# Mutational analysis of a minibinder against a Burkholderiales NIPSNAP protein

The starting design was a helical minibinder of 89 residues, set against a NIPSNAP protein from Burkholderiales. All structures and binding outcomes came from prediction, and none was measured.

Target sequence: MAIYELRTYSVVVGKMGEVTELYKSLGWPALAKHPQKLVGYFTGDIGAINEIIHLWKFDDDADRRSFWNGVFGDDQFMAFAKQLRPLLKHQENKLMLAAPWGPHP

Starting design: MSSEEEREARRELREYAEVRREVEERMPPRTAREYERMSREVEAEALGPRARRRYRAIVYAAAFGGGGPSEREAIRDLRELLRELRRER

This is the structural model for those sequences.
């Protein structure tokens, strides 16, 4: 059964521009090398601004663990991660299942 | 392993330990104690480059996760790595 992971990174006030540049220059080029599991990346607009929000879809938990192990084992991604970490205020993740009603991605 | 290689490995492990301590601060007290204990055991033994890279991955994956599942996964991965380090090679 497919599982979804929603990750919400809260960015230190005043650092959204720097974080955006890091994702464009380092983060995405590294992430794009790995199997495509991404549903979408979003940024906060109204409400809780200064957030990076991203949703992932995996075949099962083994697929999810394998994917993240690959990503965090990648030196290119780690160069990005080391720069990103101090710019984040806190991080949340939620593992979810598709509801048995309505459409899902 | 040379003394110079060992000193370099320990410098890297100290860097990862700084991140690990930040992750630890976000955890409930009981979980934090277990995470610290296992992390310190790995840090004492993970001198090889492959082991260091794996420890780095475990620590940073936890740093970018938010509590709950990420905490349990980190402890599980640390336990697995520690078992591997202690097996005869």
């Amino acid at each position: 059964m497919a599982i979804y992971e929603l990750r919400t990174y809260s960015v230190v006030v005043g650092k959204m521009g720097e974080v955006t540049e890091l994702y464009k220059s380092l983060g995405w080029p590294a992430l794009a090398k790995h199997p495509q599991k991404l549903v979408g990346y979003f940024t906060g607009d109204i409400g809780a601004i200064n957030e990076i929000i991203h949703l992932w879809k995996f075949d099962d938990d083994a697929d999810r663990r394998s994917f993240w192990n690959g990503v965090f084992g990648d030196d290119q991604f780690m160069a990005f991660a080391k720069q990103l970490r101090p710019l984040l205020k806190h991080q949340e993740n939620k593992l979810m299942l598709a509801a048995p009603w309505g459409p899902h991605p | 392993m040379s003394s110079e290689e060992e000193r370099e490995a320990r410098r890297e492990l100290r860097e990862y330990a700084e991140v690990r301590r930040e992750v630890e601060e976000r955890m409930p007290p009981r979980t934090a104690r277990e995470y610290e204990r296992m992390s310190r055991e790995v840090e004492a033994e993970a001198l090889g480059p492959r082991a260091r890279r794996r420890y780095r991955a475990i620590v940073y994956a936890a740093a970018f996760g938010g509590g709950g599942p990420s905490e349990r996964e980190a402890i599980r991965d640390l336990r697995e790595l520690l078992r591997e380090l202690r097996r005869e090679r």

Binder helix 3 laid A57, Y60, A61 and F64 around target F72, and the following loop made a backbone hydrogen bond from G66 to target N93. On helix 1, E15 and E22 formed salt bridges with target K82 and R85, while E73 and D77 on helix 4 paired with target R64 and R65. Each mutant was compared with the baseline, the best design up to that point.

1. P69L ranked better than the starting design. The proline, on binder helix 4, had no lasting contact with the target, whereas leucine packed against target strand residues N93 and L95, probably burying more nonpolar surface. This mutant became the baseline.

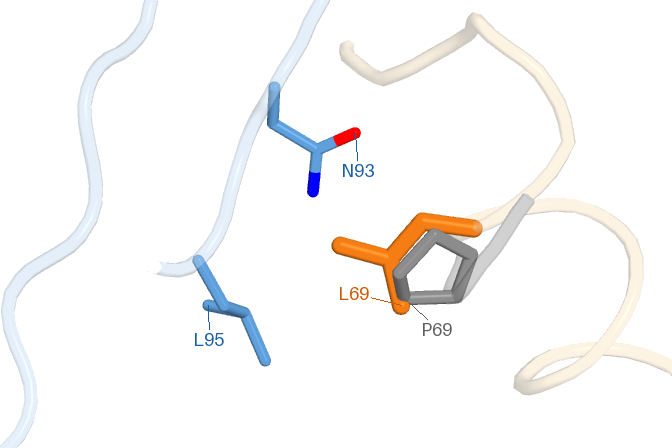
P69L beside target N93 and L95, with the old side chain gray, the new one orange and target residues blue. These views use one predicted model apiece and draw its polar contacts as dashes; the text goes by what most predictions agree on, which may be fewer bonds.

2. E15D/E73D left the ranking essentially unchanged and was not kept. With shorter acids, binder position 15 lost its salt bridge to target K82, while position 73 still reached target R64. New bridges from binder R53 and R72 to target D75 and D61 may have offset the loss.

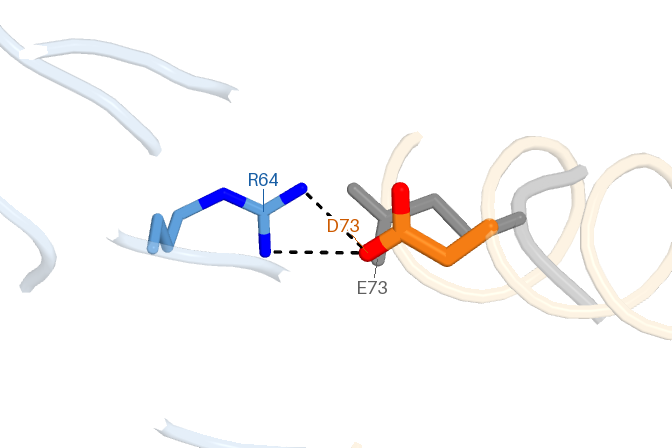
E73D with target R64.

3. With S70K, the modelled interaction got weaker. The helix 4 serine had only grazed target N93. Lysine brought a positive charge near target R7 and R64, suggesting repulsion, and binder F64 lost its backbone hydrogen bond to R7.

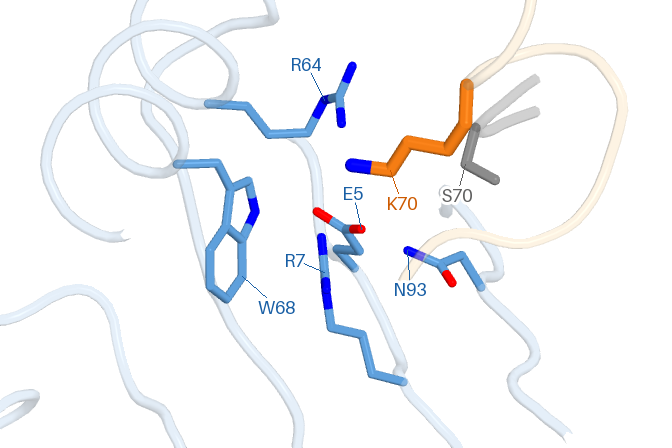
S70K among target E5, R7, R64, W68 and N93.

4. A57V ranked better and was carried forward. On helix 3, valine kept the alanine's packing against target F72 and extended it to N69, plausibly filling spare room. Binder R53 also gained a hydrogen bond to the backbone of target G73, and binder E73 a salt bridge to target R65.

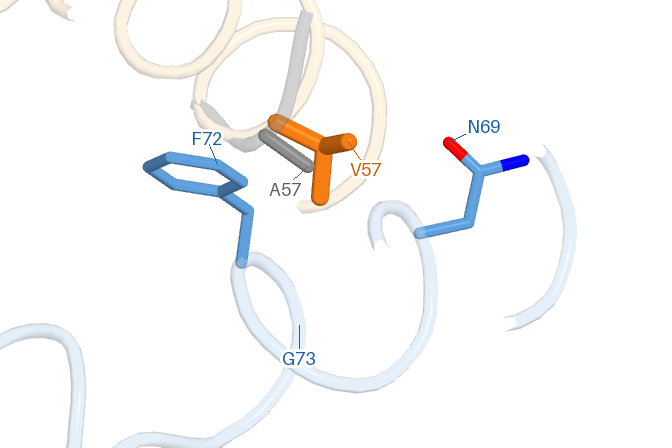
A57V with target N69, F72 and G73.

5. Y60K ranked far worse. The helix 3 tyrosine had rested on target F72, M78 and K82, and the mutant could not be placed reliably on the target. A flexible, charged side chain was probably a poor substitute for a ring on this largely nonpolar patch.

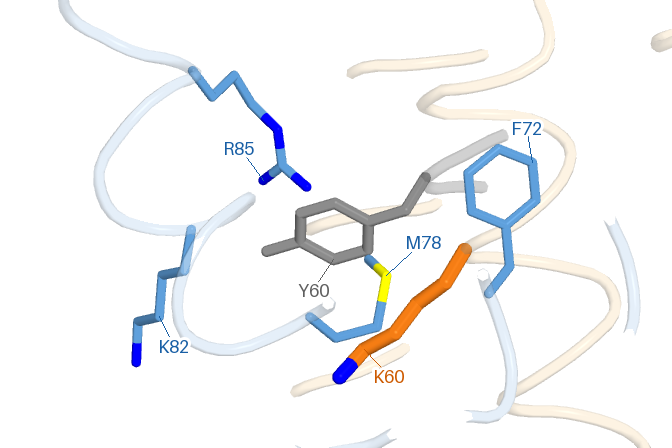
Y60K with target F72, M78, K82 and R85.

6. E15F weakened the modelled interaction. The helix 1 glutamate's salt bridge to target K82 gave way to packing on the same lysine. A ring may have suited that charged neighbour less well, although the second mutant had lost the bridge without a net penalty.

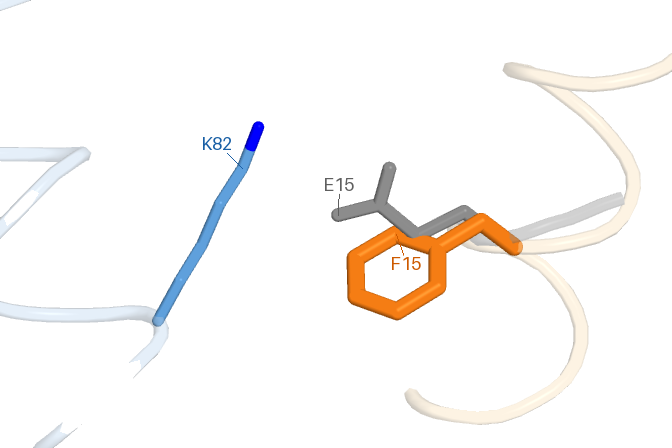
E15F beside target K82.

7. E73T made the modelled interaction much weaker. The helix 4 glutamate had bridged target R64 and R65, whereas threonine merely brushed R65. Binder F64 also lost its packing on target Y9, among other shifts. Since aspartate had been tolerated in the second mutant, the negative charge appeared to matter.

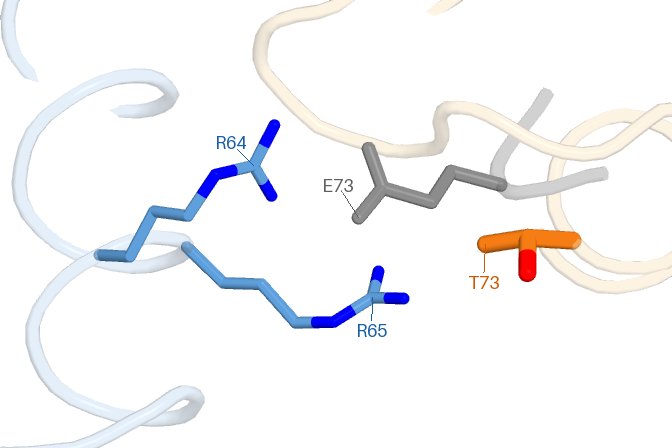
E73T with target R64 and R65.

8. L69G ranked worse. Lacking a side chain, glycine gave up the packing on target N93 and L95, which supported the inference that leucine had helped through its own contacts and not simply by replacing proline.

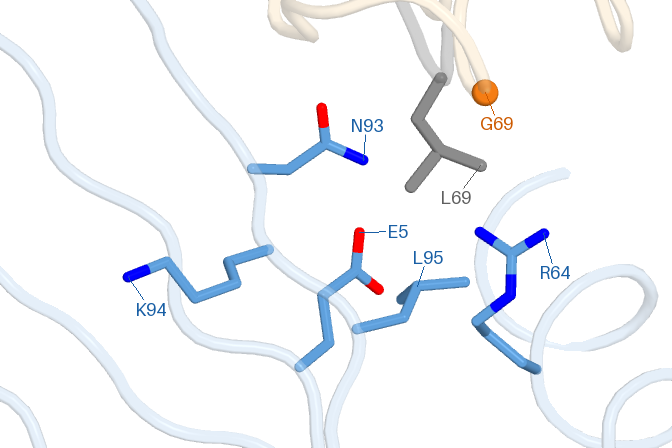
L69G with target E5, R64, N93, K94 and L95.

9. The R26N mutant ranked far worse. In the baseline, this helix 1 arginine hydrogen-bonded to target Q91, which the shorter asparagine apparently could not reach. Binder R53 and L69 also lost contacts with target G73 and N93, respectively, so the arginine may have helped to seat the whole binder.

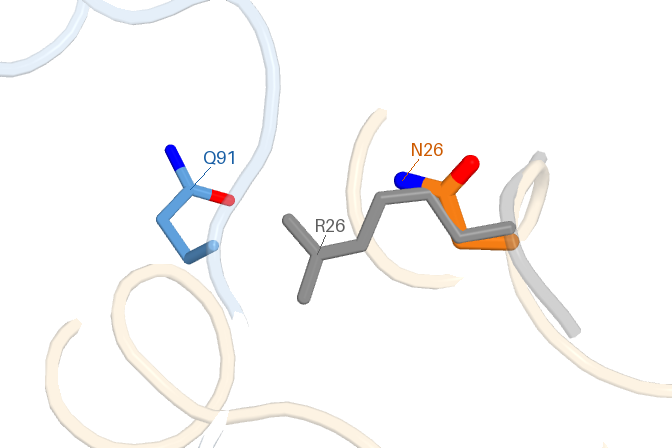
R26N beside target Q91.

10. F64K greatly weakened the modelled interaction, and no dependable binding arrangement emerged. The helix 3 phenylalanine had nestled among target Y9, F72, A81, L84, R85 and L88, with its backbone bonded to target R7. Burying a charge in this mostly hydrophobic pocket was presumably costly.

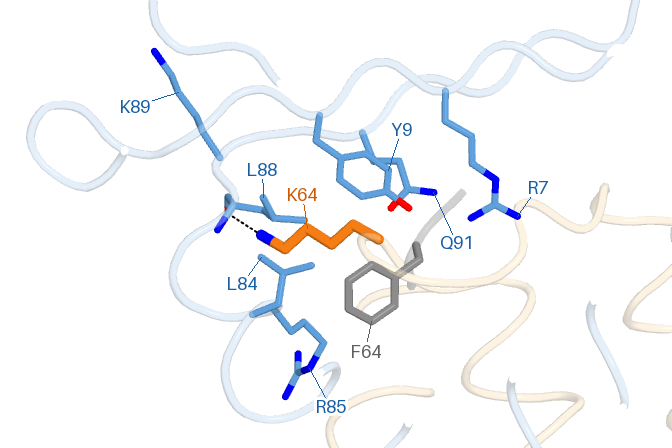
F64K with target R7, Y9, L84, R85, L88, K89 and Q91.

11. F64Y ranked far worse. Tyrosine hydrogen-bonded to the backbone of target A81 and R85 but no longer packed on Y9, L84 or L88, and the adjacent binder loop rearranged its hydrogen bonds. The hydroxyl seemed to displace the ring, at a cost the new polar contacts did not repay.

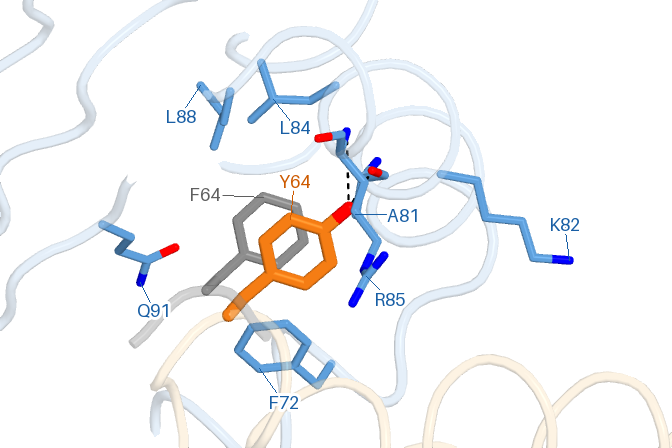
F64Y with target F72, A81, K82, L84, R85, L88 and Q91.

12. For E15I/F64I, the modelled interaction got much weaker, and the binder's placement became uncertain. The pair removed both the acid facing target K82 and the ring in the hydrophobic pocket. The other mutants at binder position 64 pointed to the ring as the larger loss, but neither mutation was tested alone.

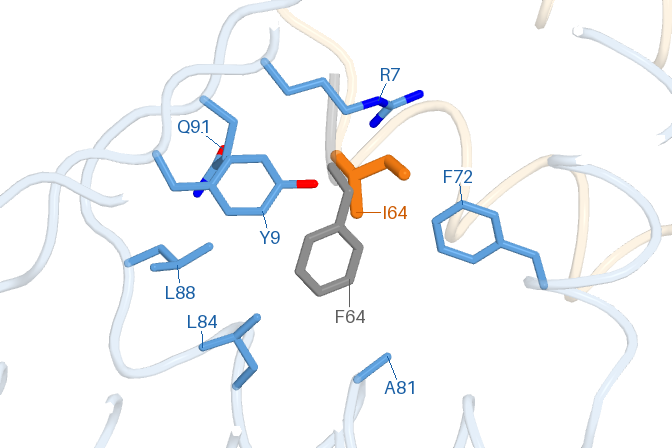
F64I, overlaid on the earlier design's pose, with target R7, Y9, F72, A81, L84, L88 and Q91.

13. T31E/A61I ranked better and became the new baseline. On helix 3, isoleucine packed against target W68 and N69 as well as F72, the alanine's only partner. Position 31, on helix 2, had no persistent target contact before or after. Added packing was a plausible explanation, although the two contributions were not separated.

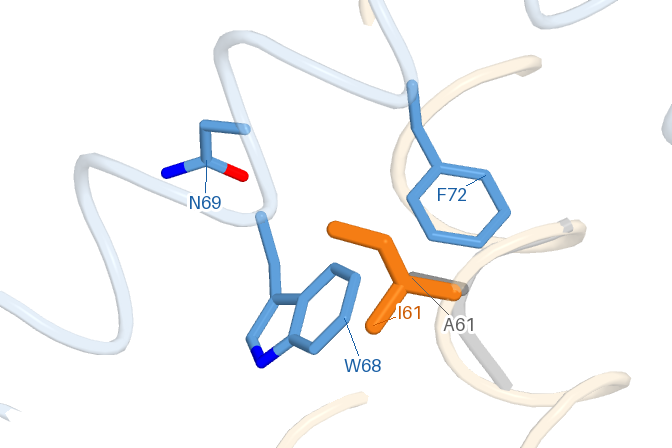
A61I with target W68, N69 and F72.

14. A63L gave a weaker modelled interaction. The helix 3 alanine had lightly touched target R85 and Q91, and leucine packed on R85. The contacts did not explain the decline, though space may have been limited.

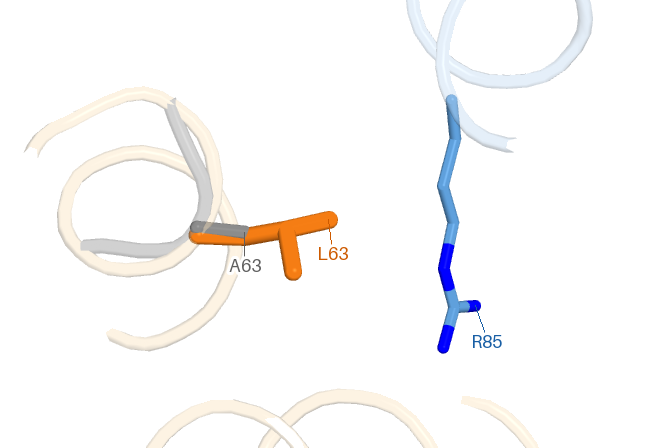
A63L beside target R85.

15. A63R ranked far worse, and no trustworthy complex was predicted. A long, positive side chain replaced the alanine next to target R85, probably adding repulsion to the crowding suspected with leucine.

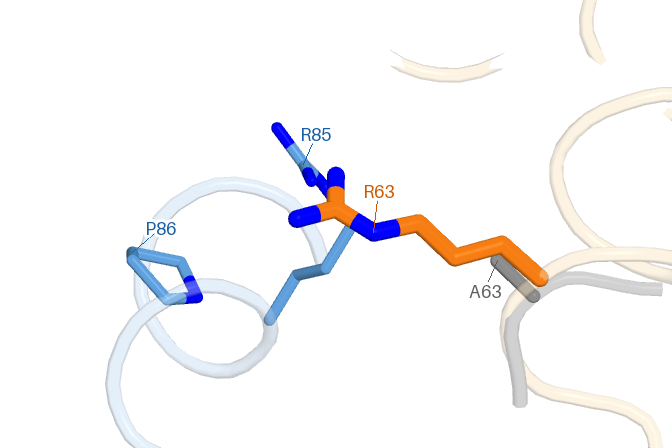
A63R, overlaid on the earlier design's pose, with target R85 and P86.

16. With R53Q/E73D, the design ranked worse. Glutamine on helix 3 kept the hydrogen bond to target G73 but lost the salt bridge to D75. Aspartate on helix 4 paired with target R64 only, whereas the glutamate, unlike in the baseline for the second mutant, also reached R65. Either loss could have contributed.

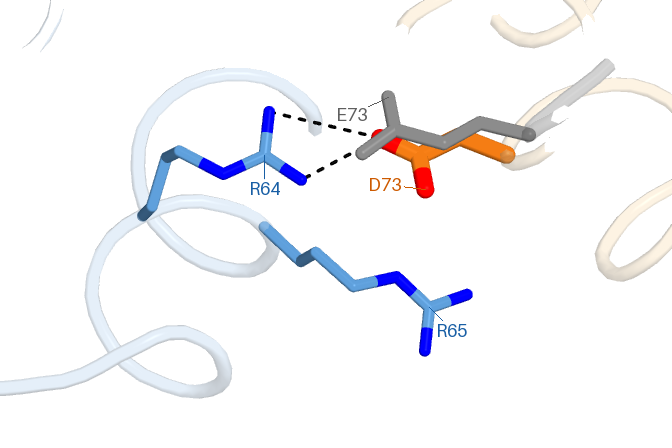
E73D with target R64 and R65.

17. V19I ranked about level with the baseline, which was retained. Both side chains packed on target R85 from helix 1. Binder Y60 and L69 gained packing on target A81 and K94, while binder E15 lost its bridge to target K82, changes that may have cancelled out.

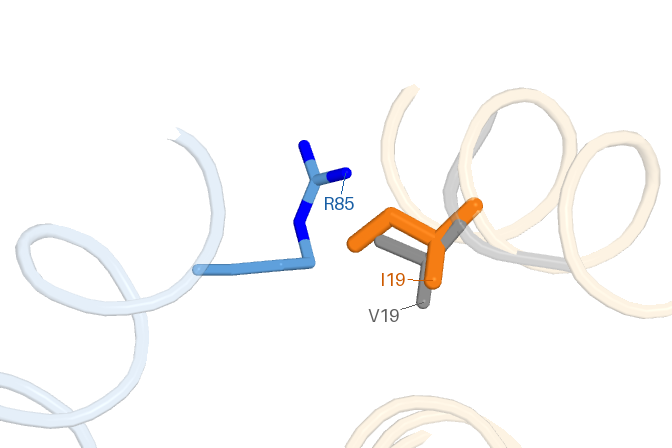
V19I beside target R85.

18. G66D weakened the modelled interaction. The binder loop kept its backbone hydrogen bond to target N93, so the contacts offered no explanation. Glycine may have allowed a backbone shape less accessible to aspartate.

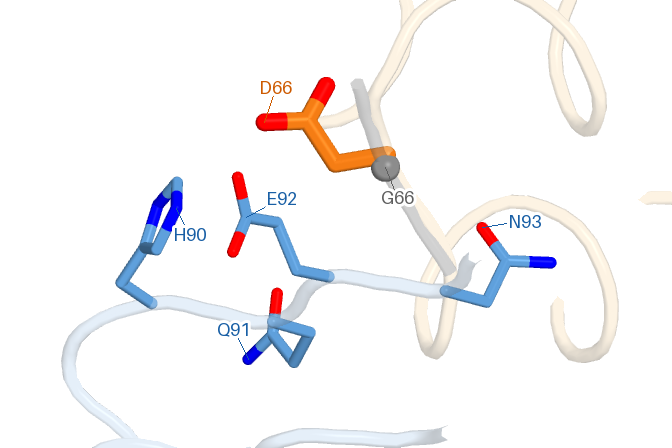
G66D with target H90, Q91, E92 and N93.

19. I61W ranked far worse. Tryptophan still touched target W68 and F72, but exchanged N69 for R64 and R65. Meanwhile, binder Y60 lost its packing on target K82, and binder F64 on target Y9 and L84. As isoleucine had been accommodated, the much larger ring probably pushed helix 3 out of position.

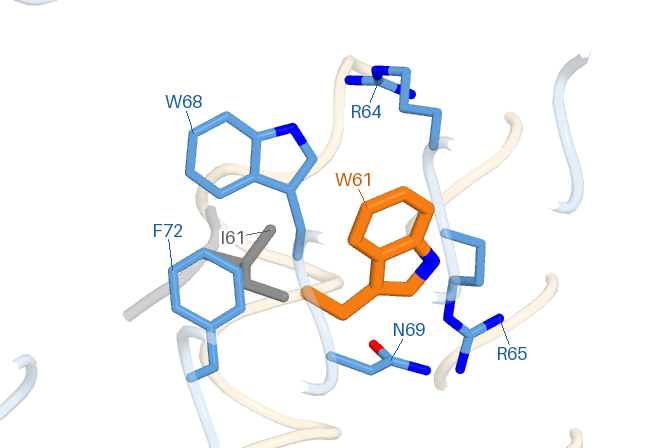
I61W with target R64, R65, W68, N69 and F72.

The best design overall was the thirteenth mutant, carrying T31E/A57V/A61I/P69L. It ranked far better than the starting design, and its interface was predicted with confidence.

Final design: MSSEEEREARRELREYAEVRREVEERMPPREAREYERMSREVEAEALGPRARRRYRVIVYIAAFGGGGLSEREAIRDLRELLRELRRER

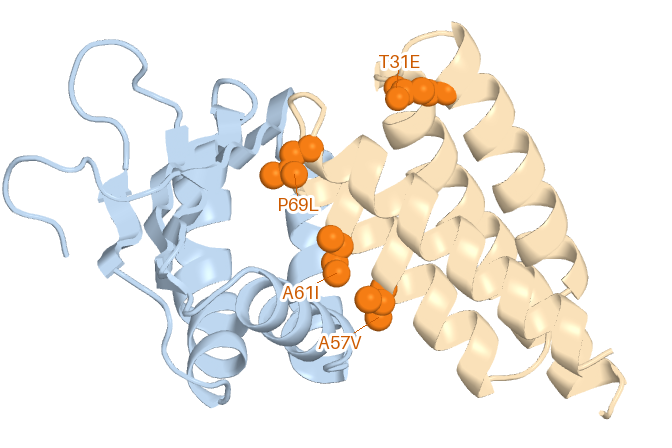
The final complex, with the target pale blue, the binder pale orange and the side chains that differ from the start as orange spheres.

Taken together, the predictions favored a closely fitted hydrophobic face on binder helix 3. This meant phenylalanine at position 64 for the pocket lined by target Y9, L84 and L88, tyrosine at 60 against target F72 and M78, and valine at 57 beside target N69 and F72. Isoleucine at 61 suited the same face, although it was introduced only together with T31E. Leucine at binder position 69 extended the packing to target L95.

Around this core, the predictions favored long, charged side chains on the binder: glutamate at 73 for target R64 and R65, arginine at 26 for target Q91 and, less certainly, arginine at 53 for target D75. Binder positions 63, 66 and 70 fared best with their small alanine, glycine and serine, while 15 and 19 tolerated conservative changes. The features to avoid were lysine in the core, a hydroxyl on the ring at 64, a side chain as large as tryptophan at 61, and added positive charge near target R7, R64 or R85.